Biochemist: The target is the acyl-CoA thioester hydrolase YbgC: MREAPARPAVHSLPVRVYYEDTDAGGVLYHASHVRFFERGRTEFLRSAGILQSELNAAPAAERVLFVVRRMTIDYLKPAFLDDLLSVETVVREITGTRVSMGQTLLRGDMPLATAEVLVVAIGADLRPVRVPDAIAARLSAPQHGQD

The starting minibinder is: GLELQTEIFRQKDPNGEDDAMIEANIWSPDDPKKERRLFIKVEGIPSAELADAIADALEDIAGNEDSLEEAAEKAREALKKLGVKGKVVVRILN

In silico complex, binder last:
Amino acid sequence: MREAPARPAVHSLPVRVYYEDTDAGGVLYHASHVRFFERGRTEFLRSAGILQSELNAAPAAERVLFVVRRMTIDYLKPAFLDDLLSVETVVREITGTRVSMGQTLLRGDMPLATAEVLVVAIGADLRPVRVPDAIAARLSAPQHGQD
Amino acid sequence: GLELQTEIFRQKDPNGEDDAMIEANIWSPDDPKKERRLFIKVEGIPSAELADAIADALEDIAGNEDSLEEAAEKAREALKKLGVKGKVVVRILN
């Protein structure tokens, strides 16, 4: 019997397009993609046991916050009012102070936009710090439940 | 050095990337609420390669400068040197 590694689940967050997310005519406004991707990253962290409010409340010597340094978004197809979309999030790499993430906004199986996100860990003094080993392990762990 | 966040927005067609826009914000680490920030917007970027080059130049500038005024001047020089021909905004905002 061949033992193969389990394929990692891709974290997925459902989001509905509401009027507040659209421009005139009900087309998803480009800044809404950024907010949907941010929600996807936040829920990805939550699913890994990482609550940003708790990181922010930690004593200053232990405080680690994650901030986006660079985000590259490719717009592929429009989204519209009442669309039910999903935001998929994966960690690509963790090196030093940096976490590289990939995200896709989908309608069903149709990708509508993709993002490459470079995130930096910073300390209480807002200078880059190494991603703590415990956090890196959680970010690298396979996701559960929604494969 | 200064802090930087860059967003690159690319409109893809099925066969490739033909147009991009960059928005970047640069601020002092001593101003975590970003009450003063250098805002840079570049539209009409004709290739992904030029968009990446602009983003890399802004990262170098932020890493090597301590003042928003100097970073703004360096950003204007870098954009000119890179041959950027689209609409460009380089402005310190309060």

All structures and binding effects we discuss are computed predictions, not measurements.

What's the verdict on T6F with A55N? Binder Thr6 makes backbone hydrogen bonds with target Arg69 and Met71, while binder Ala55 grazes target Arg70.

Structural biologist: Very unfavourable, with much weaker predicted binding. No reliable bound arrangement emerges, so contacts can't tell us which swap is responsible.

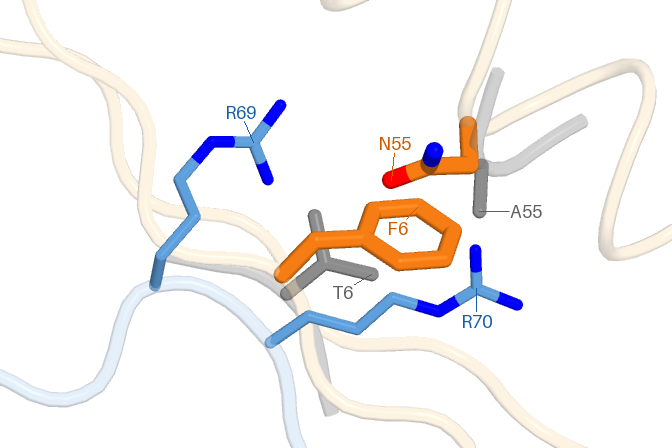
T6F and A55N near target Arg69 and Arg70, with old side chains gray, new ones orange and target residues blue. Dashes in these pictures mark polar contacts in a single prediction; the text counts only contacts that most of the models share.

Biochemist: Do F9H and P46K make the binder stick better? Its strand residue Phe9 rests against target His30, Val34, Ile73 and Tyr75; its loop residue Pro46 has no lasting contact.

Structural biologist: Yes, predicted binding improves greatly, and this becomes the parent sequence. Binder His9 lies against target Tyr75 and hydrogen-bonds to it, while binder Lys46 stays unengaged. A compact polar ring may suit this spot, though the design doesn't separate the swaps.

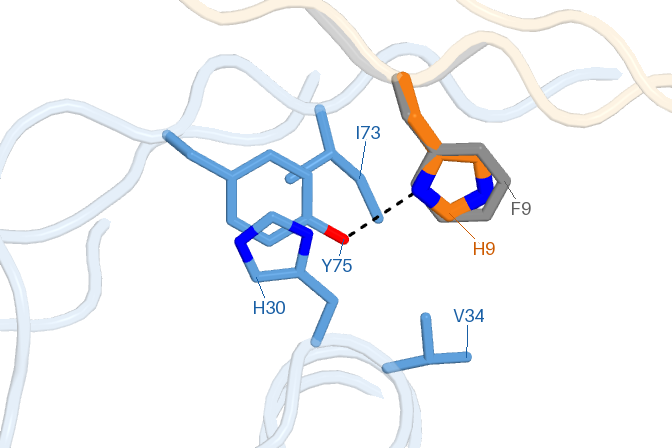
F9H beside target His30, Val34, Ile73 and Tyr75.

Biochemist: Does the L4H, D30E, E59N design gain or lose affinity? Binder Leu4 has a backbone hydrogen bond to target Arg69. Salt bridges join binder Asp30 to target Arg127, and binder Glu59 to target Arg70 and Arg98.

Structural biologist: Neither; predicted affinity is about the same, so the parent stays. Those bridges disappear, while binder His4 keeps the hydrogen bond and leans on target Arg69, perhaps compensating.

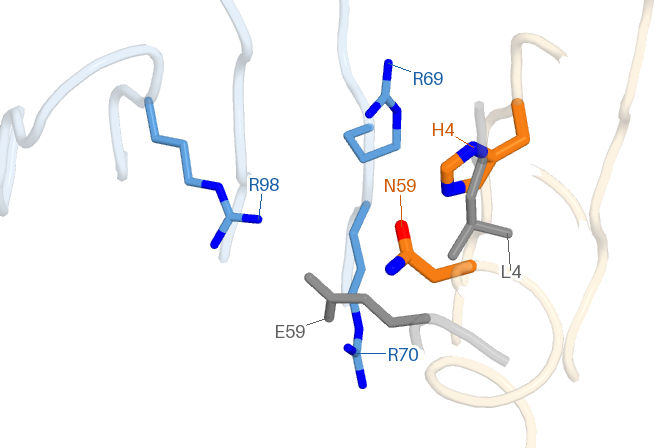
E59N and L4H with target Arg69, Arg70 and Arg98.

Biochemist: Does G63D favour binding or disfavour it? Gly63, in the binder's helix, has no regular partner on the target.

Structural biologist: It favours predicted binding and joins the parent sequence. The new aspartate forms a salt bridge with target Arg69, so the gain probably comes from pairing opposite charges.

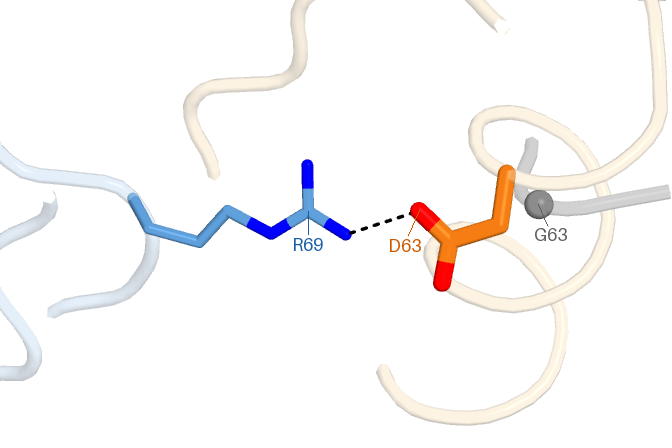
G63D beside target Arg69.

Biochemist: Do Q5W, H9A and P32M undermine what the parent does well? Binder Gln5 brushes target Val67, Val68 and Arg69, binder His9 hydrogen-bonds to target Tyr75, and binder Pro32 skims target Leu126.

Structural biologist: Yes, they severely undermine predicted binding. Binder Trp5 meets target Val68 and Met71, but binder Met32 is unengaged, and the alanine touches target Tyr75 without hydrogen-bonding. That loss may matter, although binder Glu7 now bonds to the tyrosine.

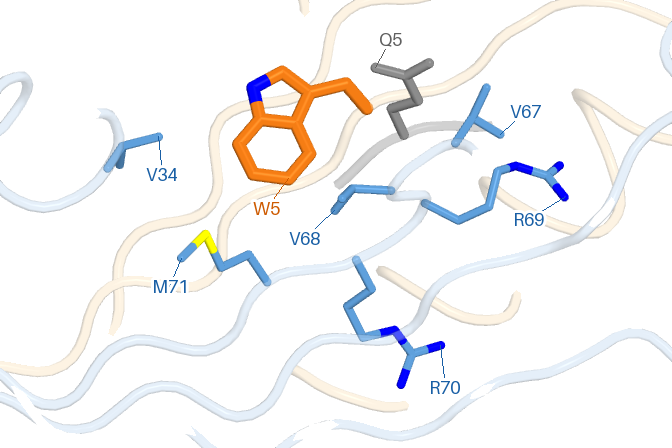
Q5W among target Val34, Val68, Arg69 and Met71.

Biochemist: What do I8E, D56L and D63E do to the interaction? Binder Ile8 lies against target Arg70 and Thr72 and pairs backbones with target Met71 and Ile73. Binder Asp56 and Asp63 form salt bridges with target Arg70 and Arg69, respectively.

Structural biologist: They're predicted to loosen it drastically, leaving no trustworthy model of the complex. Charging a hydrophobic contact and removing an arginine's acidic partner could both hurt.

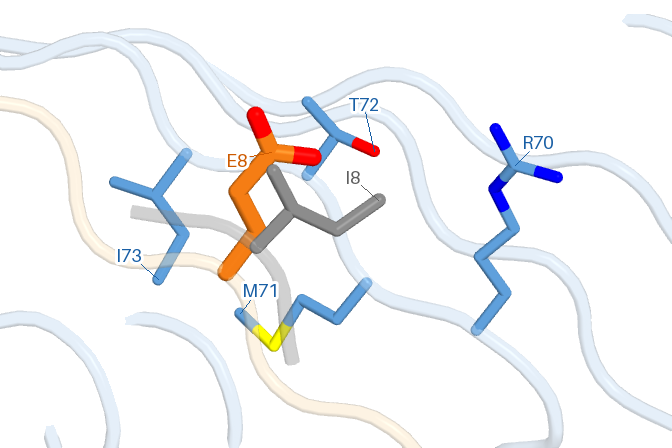
I8E laid onto the parent's pose, with target Arg70, Met71, Thr72 and Ile73.

Biochemist: What's the verdict on H9Y alone, replacing the binder histidine that hydrogen-bonds to target Tyr75?

Structural biologist: Strongly unfavourable, with far weaker computed binding. The new tyrosine contacts target His30, Val34, Ile73 and Tyr75, as phenylalanine does, but the hydrogen bond goes. Broader contact apparently can't replace histidine's particular fit.

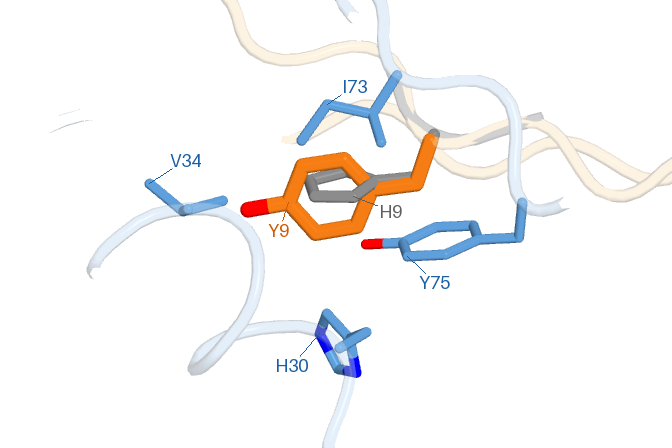
H9Y with target His30, Val34, Ile73 and Tyr75.

Biochemist: Do E3M, L4I and D18P make it stick better? In the parent, binder Leu4 rests on target Arg69, while binder Glu3 and Asp18 have no persistent contacts.

Structural biologist: Yes, modelled binding improves, and all three enter the parent sequence. Binder Met3 settles against target Ile122 and Leu126, and binder Gln5 hydrogen-bonds to target Val68's backbone. The binder's Ile4 makes only light contact, and its Pro18 nothing steady. Covering that hydrophobic patch plausibly helps, but no swap is isolated.

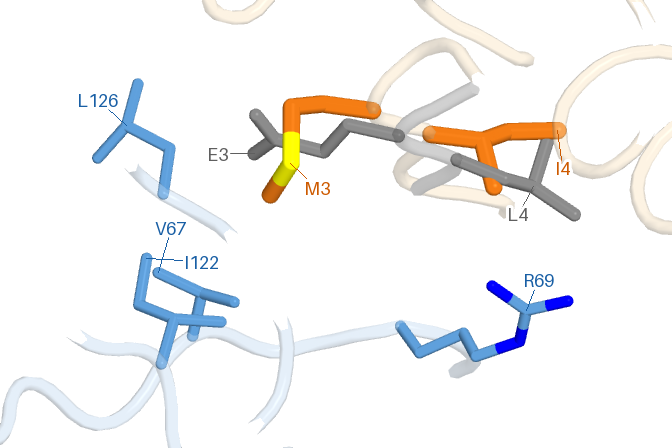
E3M and L4I near target Val67, Arg69, Ile122 and Leu126.

Biochemist: Does D52Q gain or lose affinity? Asp52, on the binder's helix, only just reaches target Arg70.

Structural biologist: Neither; expected affinity hardly moves, and the parent stands. Glutamine makes the same glancing contact, suggesting that charge matters little here.

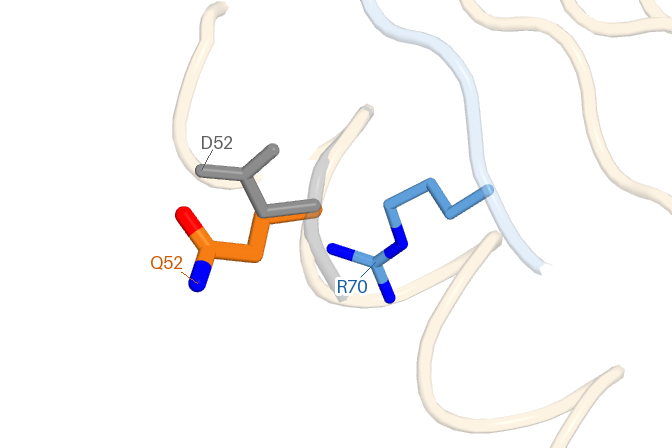
D52Q beside target Arg70.

Biochemist: Do T6F and I8D favour binding or disfavour it? Binder Thr6 and Ile8 pair with the target strand's backbone, and the isoleucine also rests on target Arg70 and Thr72.

Structural biologist: They disfavour it in the prediction. Backbone pairing survives and binder Phe6 contacts target Arg70, but binder Asp8 doesn't. Binder Arg10 also loses its salt bridge to target Asp74. Pairing alone seems insufficient without suitable side chains.

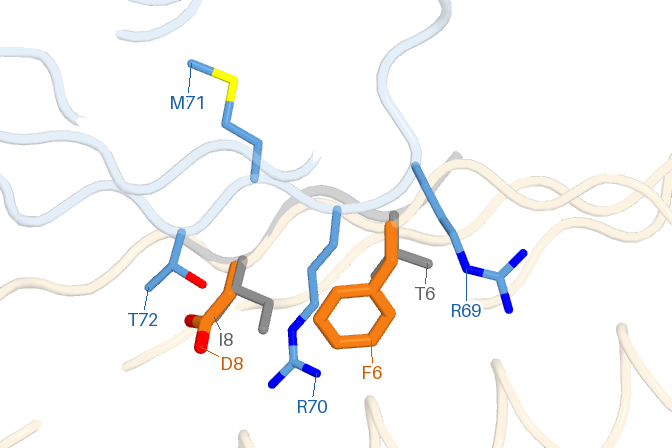
I8D and T6F along target Arg69, Arg70, Met71 and Thr72.

Biochemist: Do H9F and A55V undermine the parent? Binder His9 bonds to target Tyr75, and binder Ala55 lightly brushes target Arg70.

Structural biologist: Yes, predicted binding weakens. Binder Val55 sits against target Arg70, while binder Phe9 meets target Val34, Ile73 and Tyr75 without the hydrogen bond. That echoes H9Y, though valine may contribute.

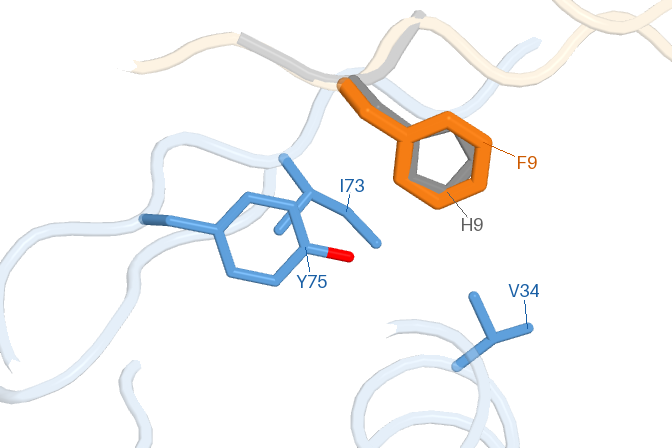
H9F with target Val34, Ile73 and Tyr75.

Biochemist: Say what E7Y and Q11E do to the interaction. Binder Glu7 grazes target Val34 and Met71; binder Gln11 grazes target His30 and Tyr75.

Structural biologist: Nothing notable; the modelled interaction holds, and neither is kept. Binder Tyr7 lies on target Met71, while binder Glu11 hydrogen-bonds to target His30 and contacts Tyr75 there. Why these additions bring no gain is unclear.

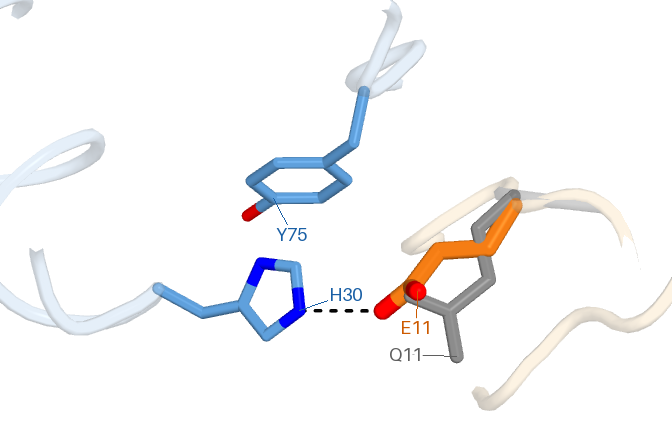
Q11E beside target His30 and Tyr75.

Biochemist: What's the verdict on Q5I, H9Y and R10I? Binder Gln5 and His9 hydrogen-bond to target Val68 and Tyr75, respectively, and binder Arg10 forms a salt bridge with target Asp74.

Structural biologist: Very unfavourable, with much weaker binding expected. Those polar links vanish, and binder Met3 leaves its patch. Since H9Y alone causes a large predicted loss, the other swaps needn't be to blame.

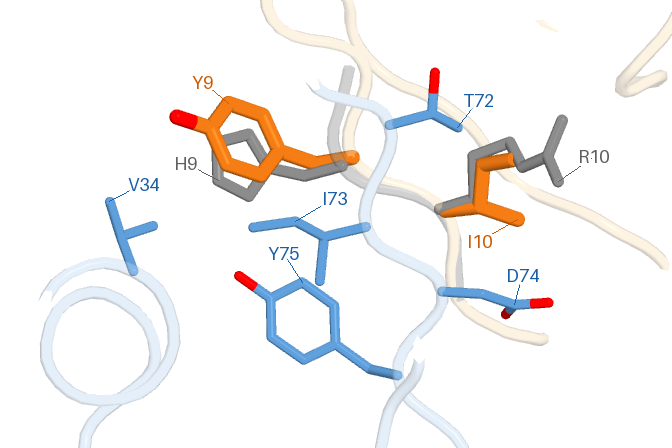
R10I and H9Y with target Val34, Thr72, Ile73, Asp74 and Tyr75.

Biochemist: Do P29M and E59W make it stick better? The binder's loop residue Pro29 touches target Leu126; its Glu59 lies along target Arg69 and pairs charges with target Arg70.

Structural biologist: No, computed binding is far worse. Binder Met29 contacts target Leu126 and Arg127, and binder Trp59 spreads over target Arg69, Arg70, Arg98 and Leu118. The E59N design tolerates losing the charge, so tryptophan's bulk or losing the loop's rigid proline seems a likelier cause.

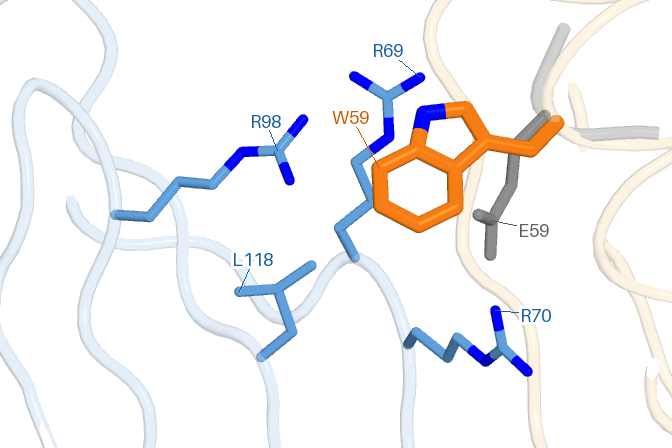
E59W among target Arg69, Arg70, Arg98 and Leu118.

Biochemist: Does R10N gain or lose affinity? Binder Arg10 touches target Thr72, bridges to target Asp74, and pairs backbones with target Ile73 and Tyr75.

Structural biologist: Neither; predicted affinity stays level, so the parent remains. Asparagine preserves the backbone pairing and hydrogen-bonds to target Asp74, apparently an adequate substitute for the salt bridge.

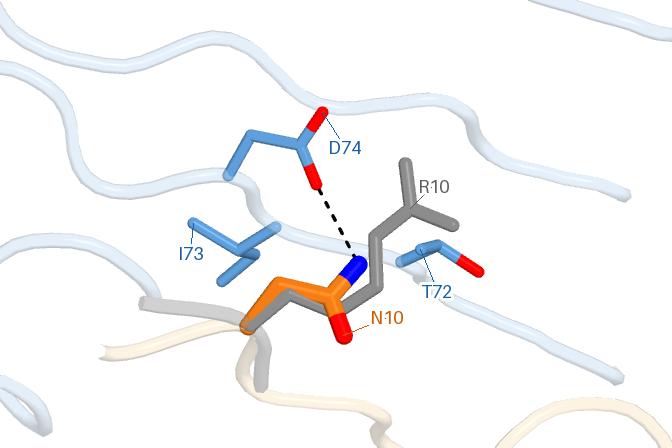
R10N beside target Thr72, Ile73 and Asp74.

Biochemist: Do A55W, D56T and D63W favour binding or disfavour it? On the binder's helix, Ala55 skims target Arg70, while Asp56 and Asp63 bridge to target Arg70 and Arg69, respectively.

Structural biologist: They disfavour modelled binding. Binder Trp55 leans on target Arg70, but binder Thr56 and Trp63 find no steady partners. The added bulk probably can't repay the lost salt bridges.

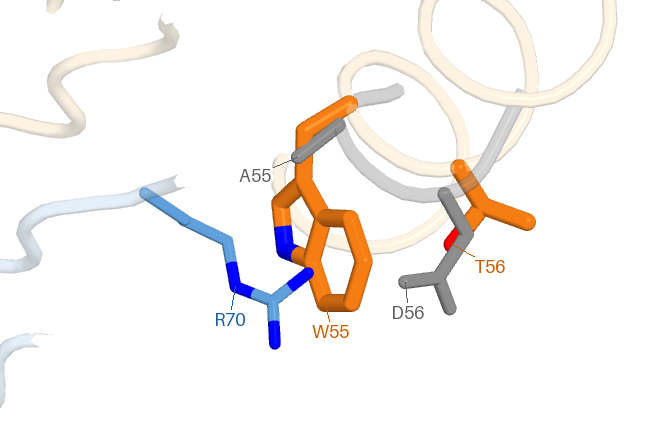
A55W and D56T near target Arg70.

Biochemist: Do Q5R and E59D undermine the parent? Binder Gln5 bonds to target Val68's backbone; binder Glu59 touches target Arg69 and bridges to target Arg70.

Structural biologist: No, the design keeps pace in predicted binding, without replacing the parent. Binder Arg5 rests on target Val68, and binder Asp59 bridges to both arginines, so a shorter acid appears to serve.

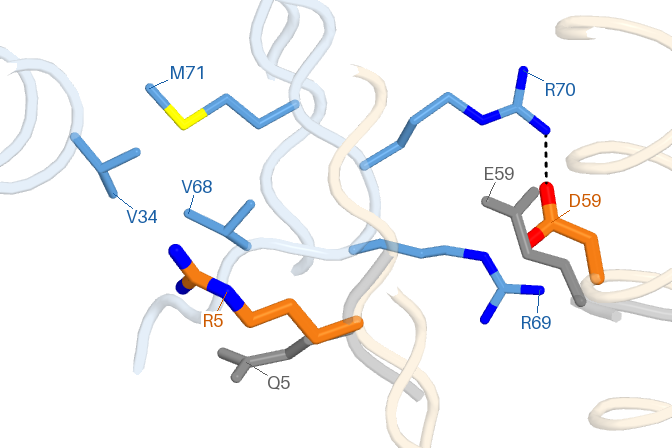
Q5R and E59D with target Val34, Val68, Arg69, Arg70 and Met71.

Biochemist: What do M3P and A55K do to the interaction? Binder Met3 covers target Ile122 and Leu126, and binder Ala55 just reaches target Arg70.

Structural biologist: They're predicted to loosen it. Proline loses the hydrophobic contacts, and lysine puts positive charge beside target Arg70, whose salt bridge with binder Asp56 breaks. Either could explain the decline.

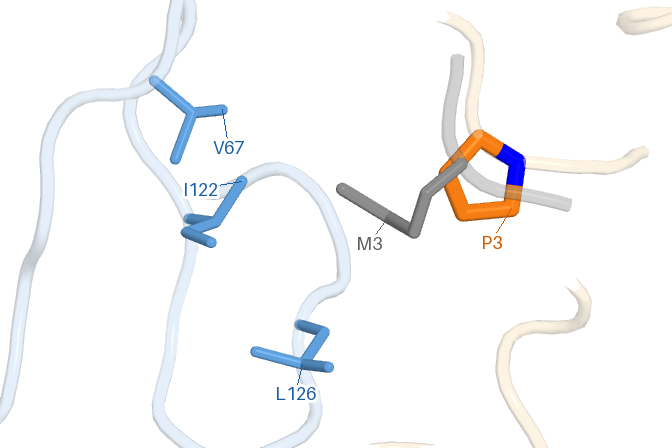
M3P near target Val67, Ile122 and Leu126.

Biochemist: Which design is best overall?

Structural biologist: The one carrying E3M, L4I, F9H, D18P, P46K and G63D. It has a confidently modelled interface and is predicted to bind far better than the start: GLMIQTEIHRQKDPNGEPDAMIEANIWSPDDPKKERRLFIKVEGIKSAELADAIADALEDIADNEDSLEEAAEKAREALKKLGVKGKVVVRILN

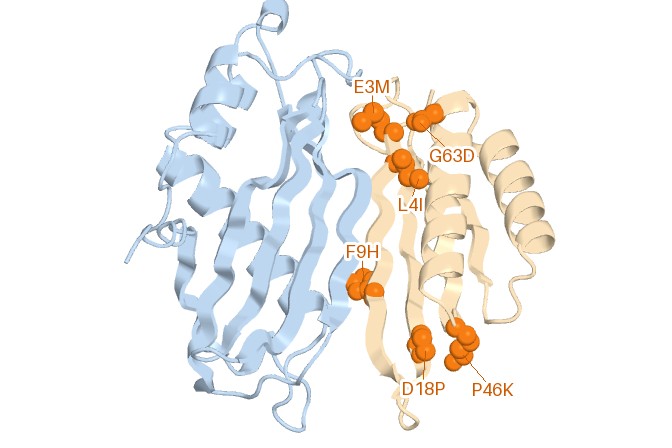
The whole final complex, with the target pale blue, the binder pale orange and side chains that differ from the start as orange spheres.

Biochemist: So what does this target want from a binder?

Structural biologist: The predictions favour a binder strand whose positions 6, 8 and 10 pair backbones with the target strand from Arg69 to Tyr75. They favour histidine at binder position 9, hydrogen-bonding to target Tyr75, and accept arginine or asparagine at 10, facing target Asp74. Combined swaps also suggest keeping the binder's Thr6 and Ile8, along with a hydrophobic Met3 over target Ile122 and Leu126.

On the binder's helix, they favour acids facing target Arg69 and Arg70: most clearly at 63, probably at 56, and more flexibly at 59. They argue against tyrosine at 9 and, less directly, against phenylalanine or alanine there, acids at 8, proline at 3, lysine at 55, and bulky hydrophobic replacements for those helix acids.